Interviewer: The target is an acetyltransferase (GNAT) family protein from Pseudomonadota, possibly a single domain of it.

Target sequence: MPELTDPLKALLSFQHALQNRMVVPRPGELDPSVLVYADRPAGEPRFTYVRLEGLKVAALVNFTPSDPFEPGIPCYGIGYAVHQNFRGQGRAQSLVKAAIAELRNGLARNGIPIFHIEAIVGADNIASQHVAAATLSPDAKPGTDQYSGVPIFQYVRKIEPR

Starting minibinder: SKLEELLENLKDLLKDYAEYYADKDGASKEEKEAVLKLAEEAAEEIYEALKVIKDFEKFQEFAYKLASKVFGKELEKDEKQEIKGALKLMWENQ

This is the structural model for those sequences.
Amino acid sequence: MPELTDPLKALLSFQHALQNRMVVPRPGELDPSVLVYADRPAGEPRFTYVRLEGLKVAALVNFTPSDPFEPGIPCYGIGYAVHQNFRGQGRAQSLVKAAIAELRNGLARNGIPIFHIEAIVGADNIASQHVAAATLSPDAKPGTDQYSGVPIFQYVRKIEPR
Amino acid sequence: SKLEELLENLKDLLKDYAEYYADKDGASKEEKEAVLKLAEEAAEEIYEALKVIKDFEKFQEFAYKLASKVFGKELEKDEKQEIKGALKLMWENQ
């Protein structure tokens, strides 16, 4: 079970589920080009945002619960990936921005106006570091993954009401 | 046709996972091209098997063997379910 958080594998699995009509996502309220799917694997909420190119998933963002930084303020871990055939066009950054806006909108409507988003990115994953820096925080915190021992960077953004 | 569309979806599924696992194994560009071709051939072989195998469970096991060979590993539970879903659609539309 150690690869449950790999966003590229989540992208491939979602594409298969979509093509076989095992999931029926809905258009985003703010950006209808973003398709939104919510589920509860193992009872915890997961929010998935995708953009398609034809019948293929070109990019995916998901949010899952993470340990809070402050009592009473939920934290969501973000994962994102771009399908190998669609890389090099800023799709991850574009979708992360749209997905955060959709999540903020939905959570605020449900009484959660303040939350954190956390990205944990491998130190060797330069492309993902650039996306996290551009969409979450320019201030990466270096660290070590507690599970694997590999070097990582942590990015945290606090979302507040306007 | 519908069945041709479903074959293309199966090709894409096998190619996407084959490339994913090849990348994790550090495959060269040439090695990735070779495994993508093997994935297409496996999907076409599964399509041809549809014409002669009359038992869905035997068809499914044949497809699992080919996919496992192309991925270079035993299939995970989620991968089996995804492949099975694609196979059921093909089975129902022949």

Designer: All structures and binding effects here are computed predictions, not laboratory measurements.

Interviewer: What does E76L do, in a loop of the binder?

Designer: The design ranks about the same as the starting one. E76 forms a salt bridge with the target's K9, whereas leucine only grazes that lysine. The binder's E79 also pairs with K9, which may explain why this bridge is dispensable. The starting design remains the parent, the one to beat.

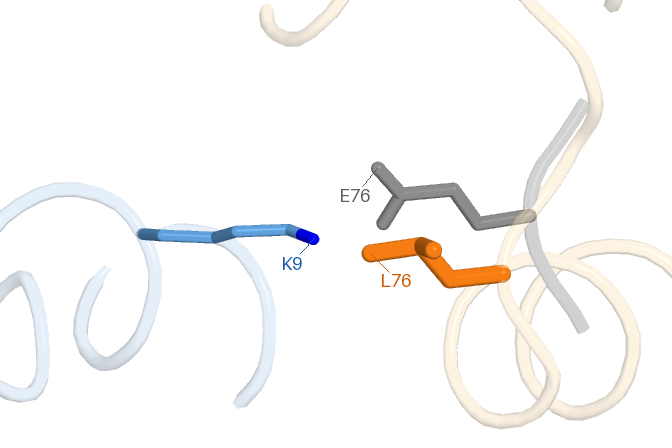
E76L near the target's K9, with the old side chain in gray, the new one in orange and the target in blue. In every panel, a dashed line is a polar contact in that particular model; the text goes by what most predictions agree on, which may be fewer bonds.

Interviewer: And G85E, in the binder's fourth helix?

Designer: Predicted binding is essentially unchanged. The glycine hardly reaches the target's N20, while glutamate lies against both N20 and M22. The added contact brings no clear benefit, so G85 stays.

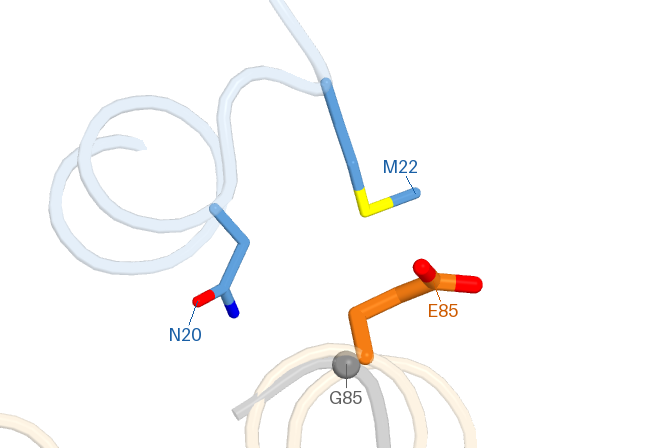
G85E beside the target's N20 and M22.

Interviewer: What about Y17E, in the first helix?

Designer: It is predicted to diminish binding. Y17 rests against the target's L12, and with glutamate there the complex cannot be modelled reliably. An aromatic ring can cover a leucine, whereas a shorter, charged side chain is probably a poor partner for it.

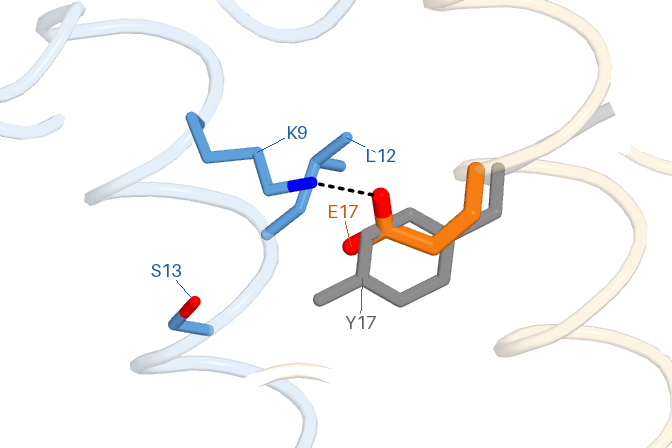
Y17E with the target's K9, L12 and S13.

Interviewer: How does Y21P fare, a turn farther along?

Designer: It ranks far worse. Y21 hydrogen-bonds to the target's K9, and the proline design has no dependable bound arrangement. Proline cannot make that side-chain bond, and it also lacks the backbone NH that a helix needs, so the damage may extend to the helix itself.

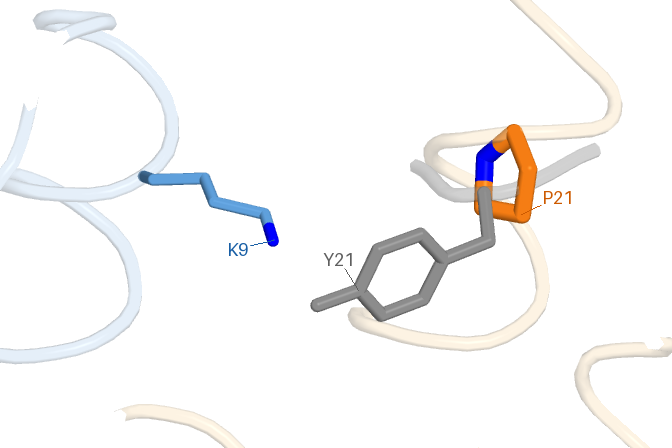
Y21P near the target's K9.

Interviewer: What happens with L13F, also in the first helix?

Designer: This design is predicted to bind more tightly, and it becomes the parent. Both leucine and phenylalanine sit against the target's H16, but a flat aromatic ring plausibly fits the histidine's ring better than a branched side chain does. The binder's N9 also comes into contact with the target's Q19.

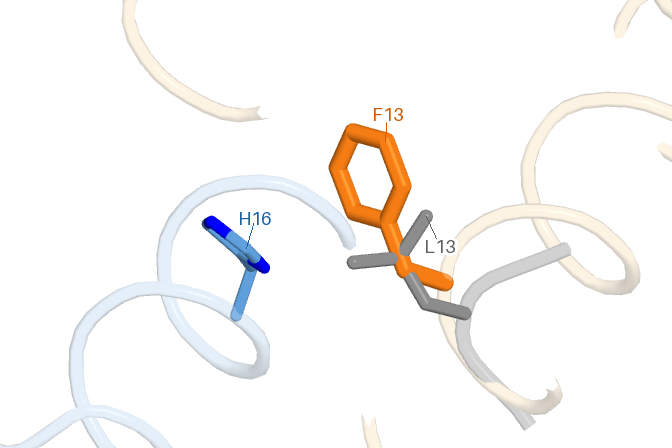
L13F beside the target's H16.

Interviewer: And A86Y, in the fourth helix?

Designer: That is computed to be unfavorable. A86 only brushes the target's H16 and N20, while tyrosine leans on H16 and hydrogen-bonds to the target's Q19. Meanwhile, the salt bridge to the target's K56 passes from the binder's D12 to its D16. That rearrangement suggests that fitting in the large ring disturbs the first helix's contacts. The parent keeps alanine.

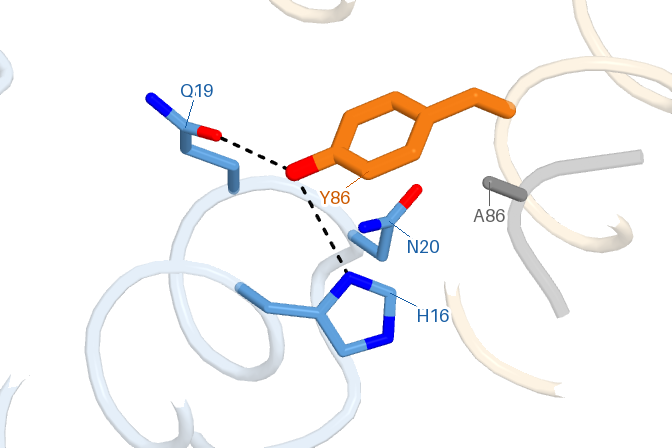
A86Y with the target's H16, Q19 and N20.

Interviewer: Suppose D12E, A86Y and L89A come together?

Designer: The combination ranks worse than the parent. E12 preserves the salt bridge to the target's K56, and Y86 lies against the target's H16, with hydrogen bonds to it and to Q19. However, shortening L89 gives up its contact with the target's N20, and the binder's N9 leaves Q19. The blame cannot be assigned to any one substitution.

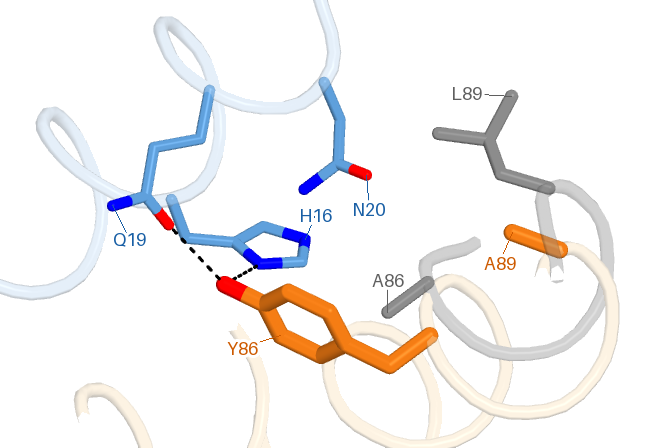
A86Y and L89A with the target's H16, Q19 and N20.

Interviewer: What does K77E do, in the fourth helix?

Designer: It makes little difference to predicted binding. Neither lysine nor glutamate has a lasting contact with the target, which is consistent with the charge reversal being tolerated. The parent retains K77.

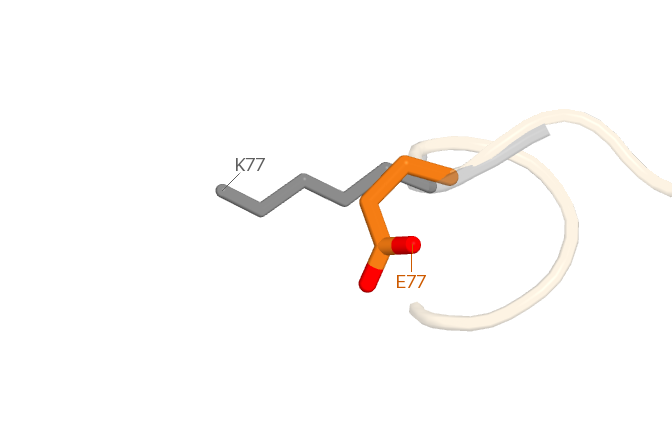
K77E, with no target residue near enough to be drawn.

Interviewer: How about Y17P?

Designer: It is predicted to diminish binding sharply, and no trustworthy complex emerges. Like glutamate, proline removes the ring that covers the target's L12. The heavier penalty here may reflect the added strain of proline within a helix.

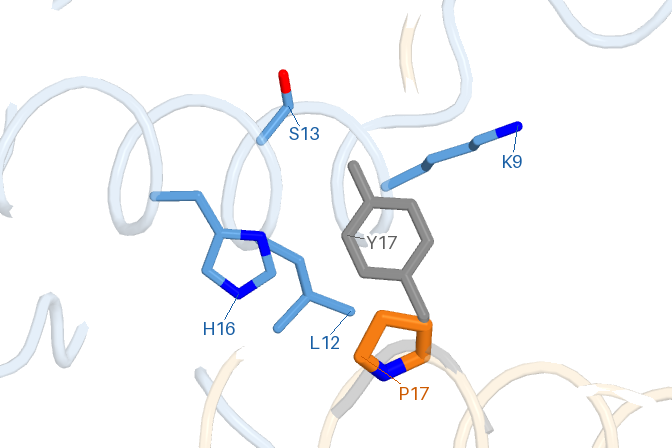
Y17P with the target's K9, L12, S13 and H16.

Interviewer: What comes of combining K54D, A67L and A86Y?

Designer: The design ranks far worse. In the parent, neither K54 in a loop nor A67 in the third helix holds on to the target, and A86 only skims its H16 and N20. The new complex is too uncertain for its contacts to be read. A disturbed binder fold is one possibility, but the cause is unresolved.

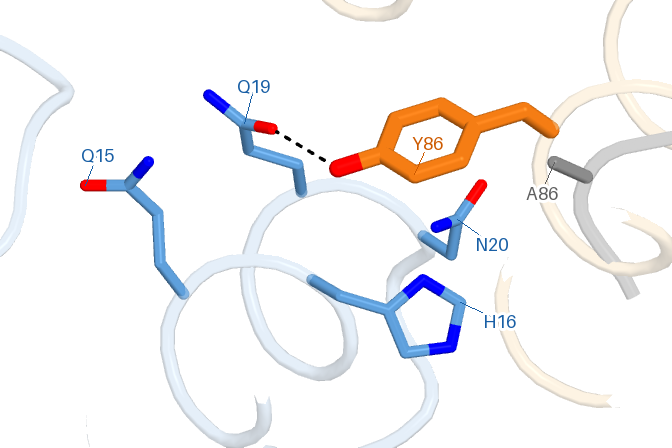
A86Y with the target's Q15, H16, Q19 and N20.

Interviewer: And E82Q, in the fourth helix?

Designer: This one is predicted to bind more weakly. Glutamine reproduces the glutamate's contacts: it hydrogen-bonds to the target's S13, nestles against S13 and H16, and keeps a backbone hydrogen bond with H16. The contacts therefore don't explain the decline. The negative charge may matter, since a carboxylate is generally a stronger hydrogen-bond acceptor than an amide.

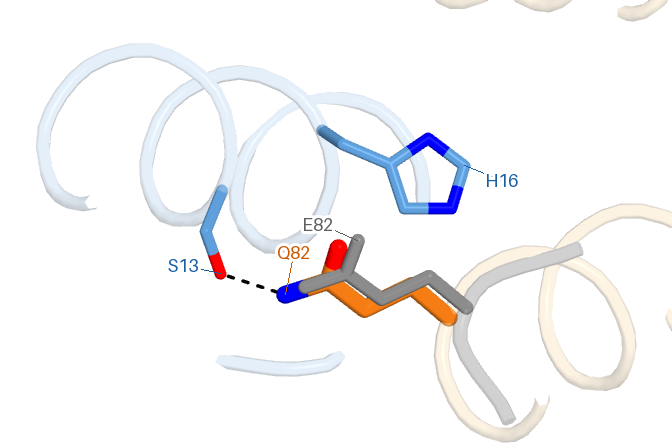
E82Q beside the target's S13 and H16.

Interviewer: What about K77E together with A86Y and L89A?

Designer: The set is computed to be unfavorable. Position 77 stays clear of the target, and Y86 again meets the target's H16 and hydrogen-bonds to both H16 and Q19. On the other hand, A89 does not reach the target's N20, the binder's N9 loses Q19, and its E82 no longer presses against the target's S13. K77E was neutral alone, so suspicion falls on the other two, though their effects are not separated.

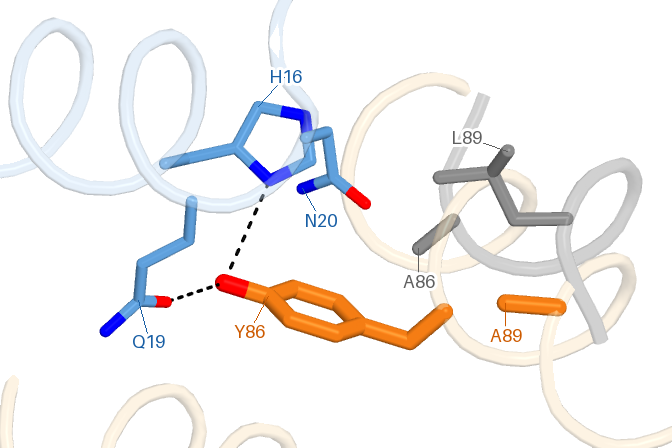
A86Y and L89A near the target's H16, Q19 and N20.

Interviewer: How does D12H do, in the first helix?

Designer: It ranks worse. Aspartate forms a salt bridge with the target's K56, while histidine, usually uncharged, scarcely contacts it. Losing that charge pair is the likely cost, and the parent keeps D12.

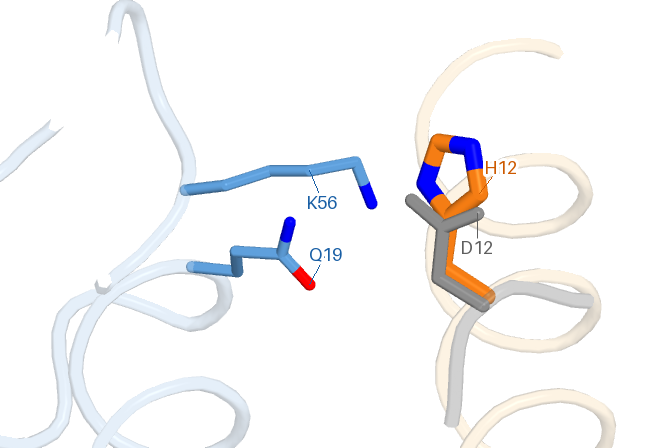
D12H with the target's Q19 and K56.

Interviewer: What happens with V52N, Y64K and A86Y together?

Designer: They are predicted to boost binding, and all three pass into the new parent. Positions 52 and 64, in the second and third helices, have no persistent target contact before or after. Y86 now lies across the target's H16, Q19 and N20, with a hydrogen bond to H16 and a backbone hydrogen bond with N20.

Elsewhere, the binder's D16 trades its hydrogen bond with the target's Q15 for one with H16, and its E82 gains a backbone bond with N20. The binder's K2 moves away from the similarly charged R21 of the target, and its N9 loses contact with Q19.

Since A86Y alone was unfavorable on the same parent, the context evidently matters. V52N, Y64K or both may alter how the binder's helices settle, letting the tyrosine fit differently, but that is an inference.

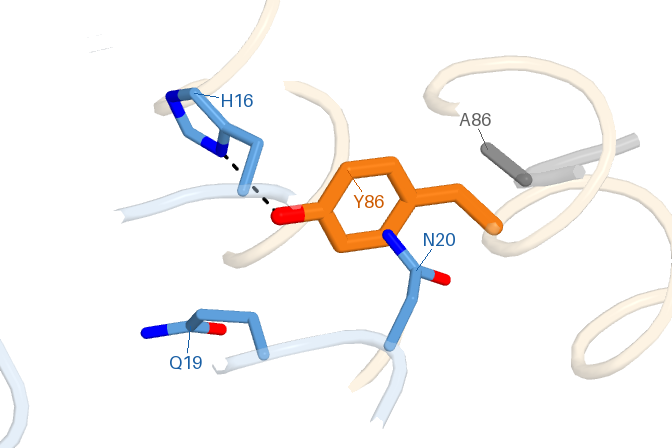
A86Y among the target's H16, Q19 and N20.

Interviewer: What does G85L do on this parent?

Designer: The design is predicted to bind much more weakly. Glycine sits just within reach of the target's N20, yet leucine finds no stable contact. The binder's E82 and Y86 both lose their backbone bonds with N20, Y86 lifts off the target's Q19, and K2 is back near the target's R21. Renewed bonding of the binder's D16 to Q15, and closer contact of its E79 with K9, do not compensate.

Glutamate was tolerated here in the starting design, so size alone is not a general obstacle. Leucine may suit this polar spot poorly, or the fit with Y86 may leave less room.

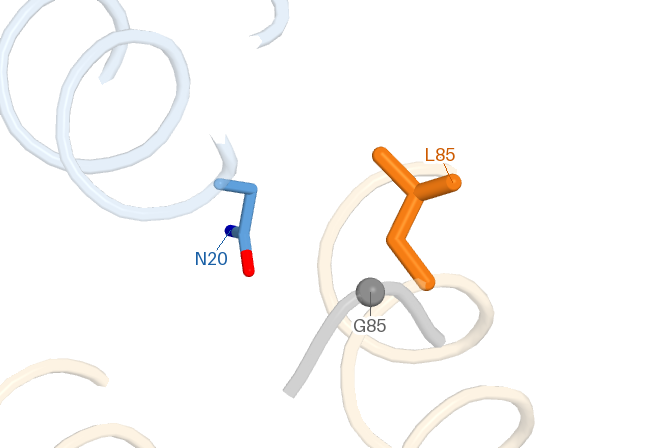
G85L near the target's N20.

Interviewer: And E19Q, in the binder's first helix?

Designer: It is computed to be strongly unfavorable. The glutamine still touches the target's Q84 and even adds a hydrogen bond to its N85. But the binder's F13 and D16 lose their interactions with the target's H16, and E82 loses its backbone bond with N20. The binder's N9 returns to the target's Q19, D16 to Q15, and K2 to the vicinity of R21. The local gain appears to come with a shift that weakens the grip on H16.

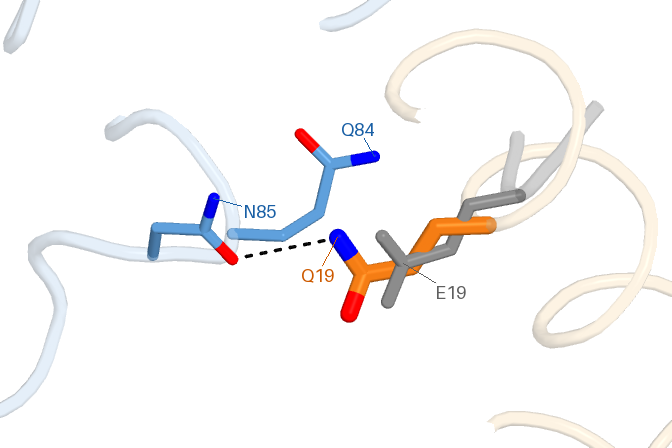
The binder's E19Q beside the target's Q84 and N85.

Interviewer: What about D16R?

Designer: That ranks far worse. D16 sits against the target's L12 and hydrogen-bonds to its H16 and H83, while the arginine design yields no credible docking. A short acidic group suits a place between histidines, and a long, positive side chain probably mismatches it in both size and charge.

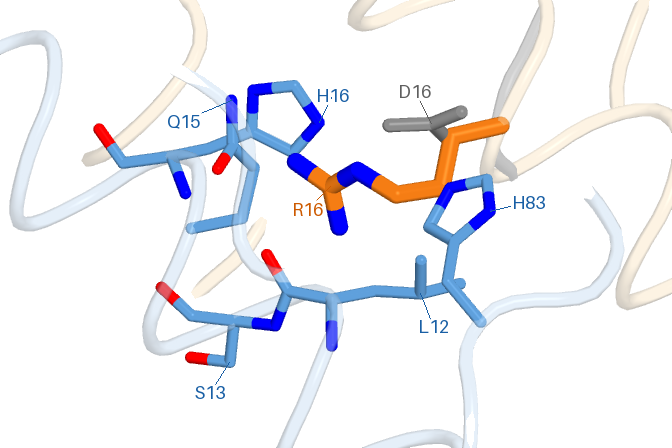
D16R laid onto the parent's pose, with the target's L12, S13, Q15, H16 and H83.

Interviewer: How does L89A fare by itself?

Designer: It is predicted to boost binding, and it is carried forward. In this parent, L89 has already lost its steady contact with the target's N20, and alanine makes none either, so contacts don't account for the gain. Trimming the leucine may now cost little, whereas the earlier combinations containing L89A gave up that contact.

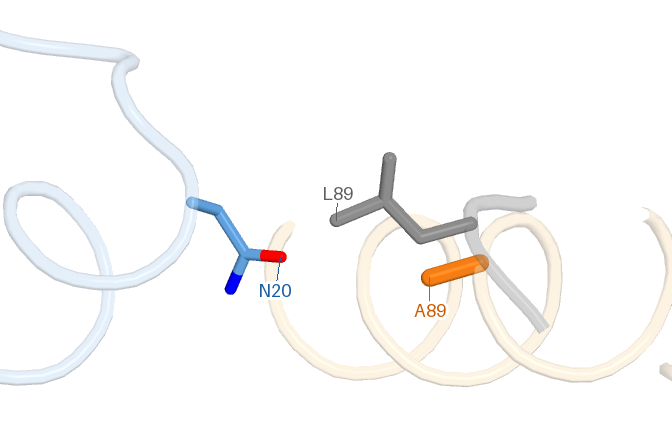
L89A near the target's N20.

Interviewer: Which design is best overall?

Designer: The one carrying L13F, V52N, Y64K, A86Y and L89A. It ranks far better than the start, and its interface is predicted with confidence.

Final sequence: SKLEELLENLKDFLKDYAEYYADKDGASKEEKEAVLKLAEEAAEEIYEALKNIKDFEKFQEFAKKLASKVFGKELEKDEKQEIKGYLKAMWENQ

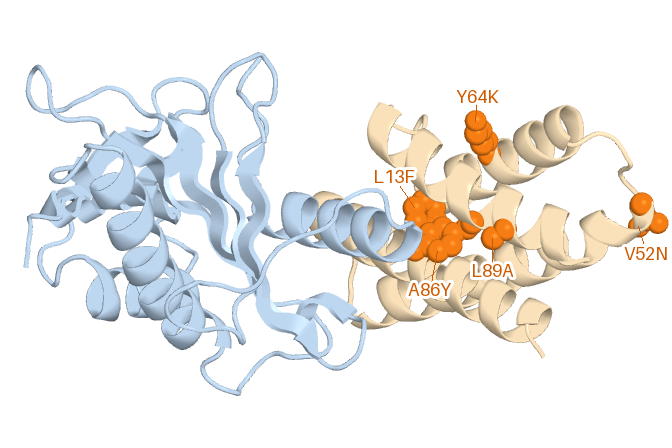
The final complex, with the target in pale blue, the binder in pale orange and side chains that differ from the start as orange spheres.

Interviewer: What does this target want from a binder?

Designer: The predictions favor a binder whose first and fourth helices meet the target's helix running from L8 to N20. Aromatic side chains cover much of it: the binder's F13 meets H16, Y17 covers K9 and L12, and Y21 hydrogen-bonds to K9. Y20, never varied, bonds to the target's D6 and lies over L8, K9 and L12. Y86 spans H16, Q19 and N20, but is favored only in the company of N52 and K64 among the combinations tried.

They also favor acidic side chains at the binder's D12 for the target's K56, D16 for H16 and H83, E19 beside Q84, and E82 for S13. The binder's E76 and E79 pair with K9, although E76 appears replaceable. In the final setting, glycine at 85 and alanine at 89 are each preferred to leucine.

The things to avoid are proline in the first helix, glutamate in place of Y17, and neutralizing or reversing the charges at 12, 16, 19 and 82. An extra contact is worth little in these predictions if it unsettles the interactions around the target's H16 and N20.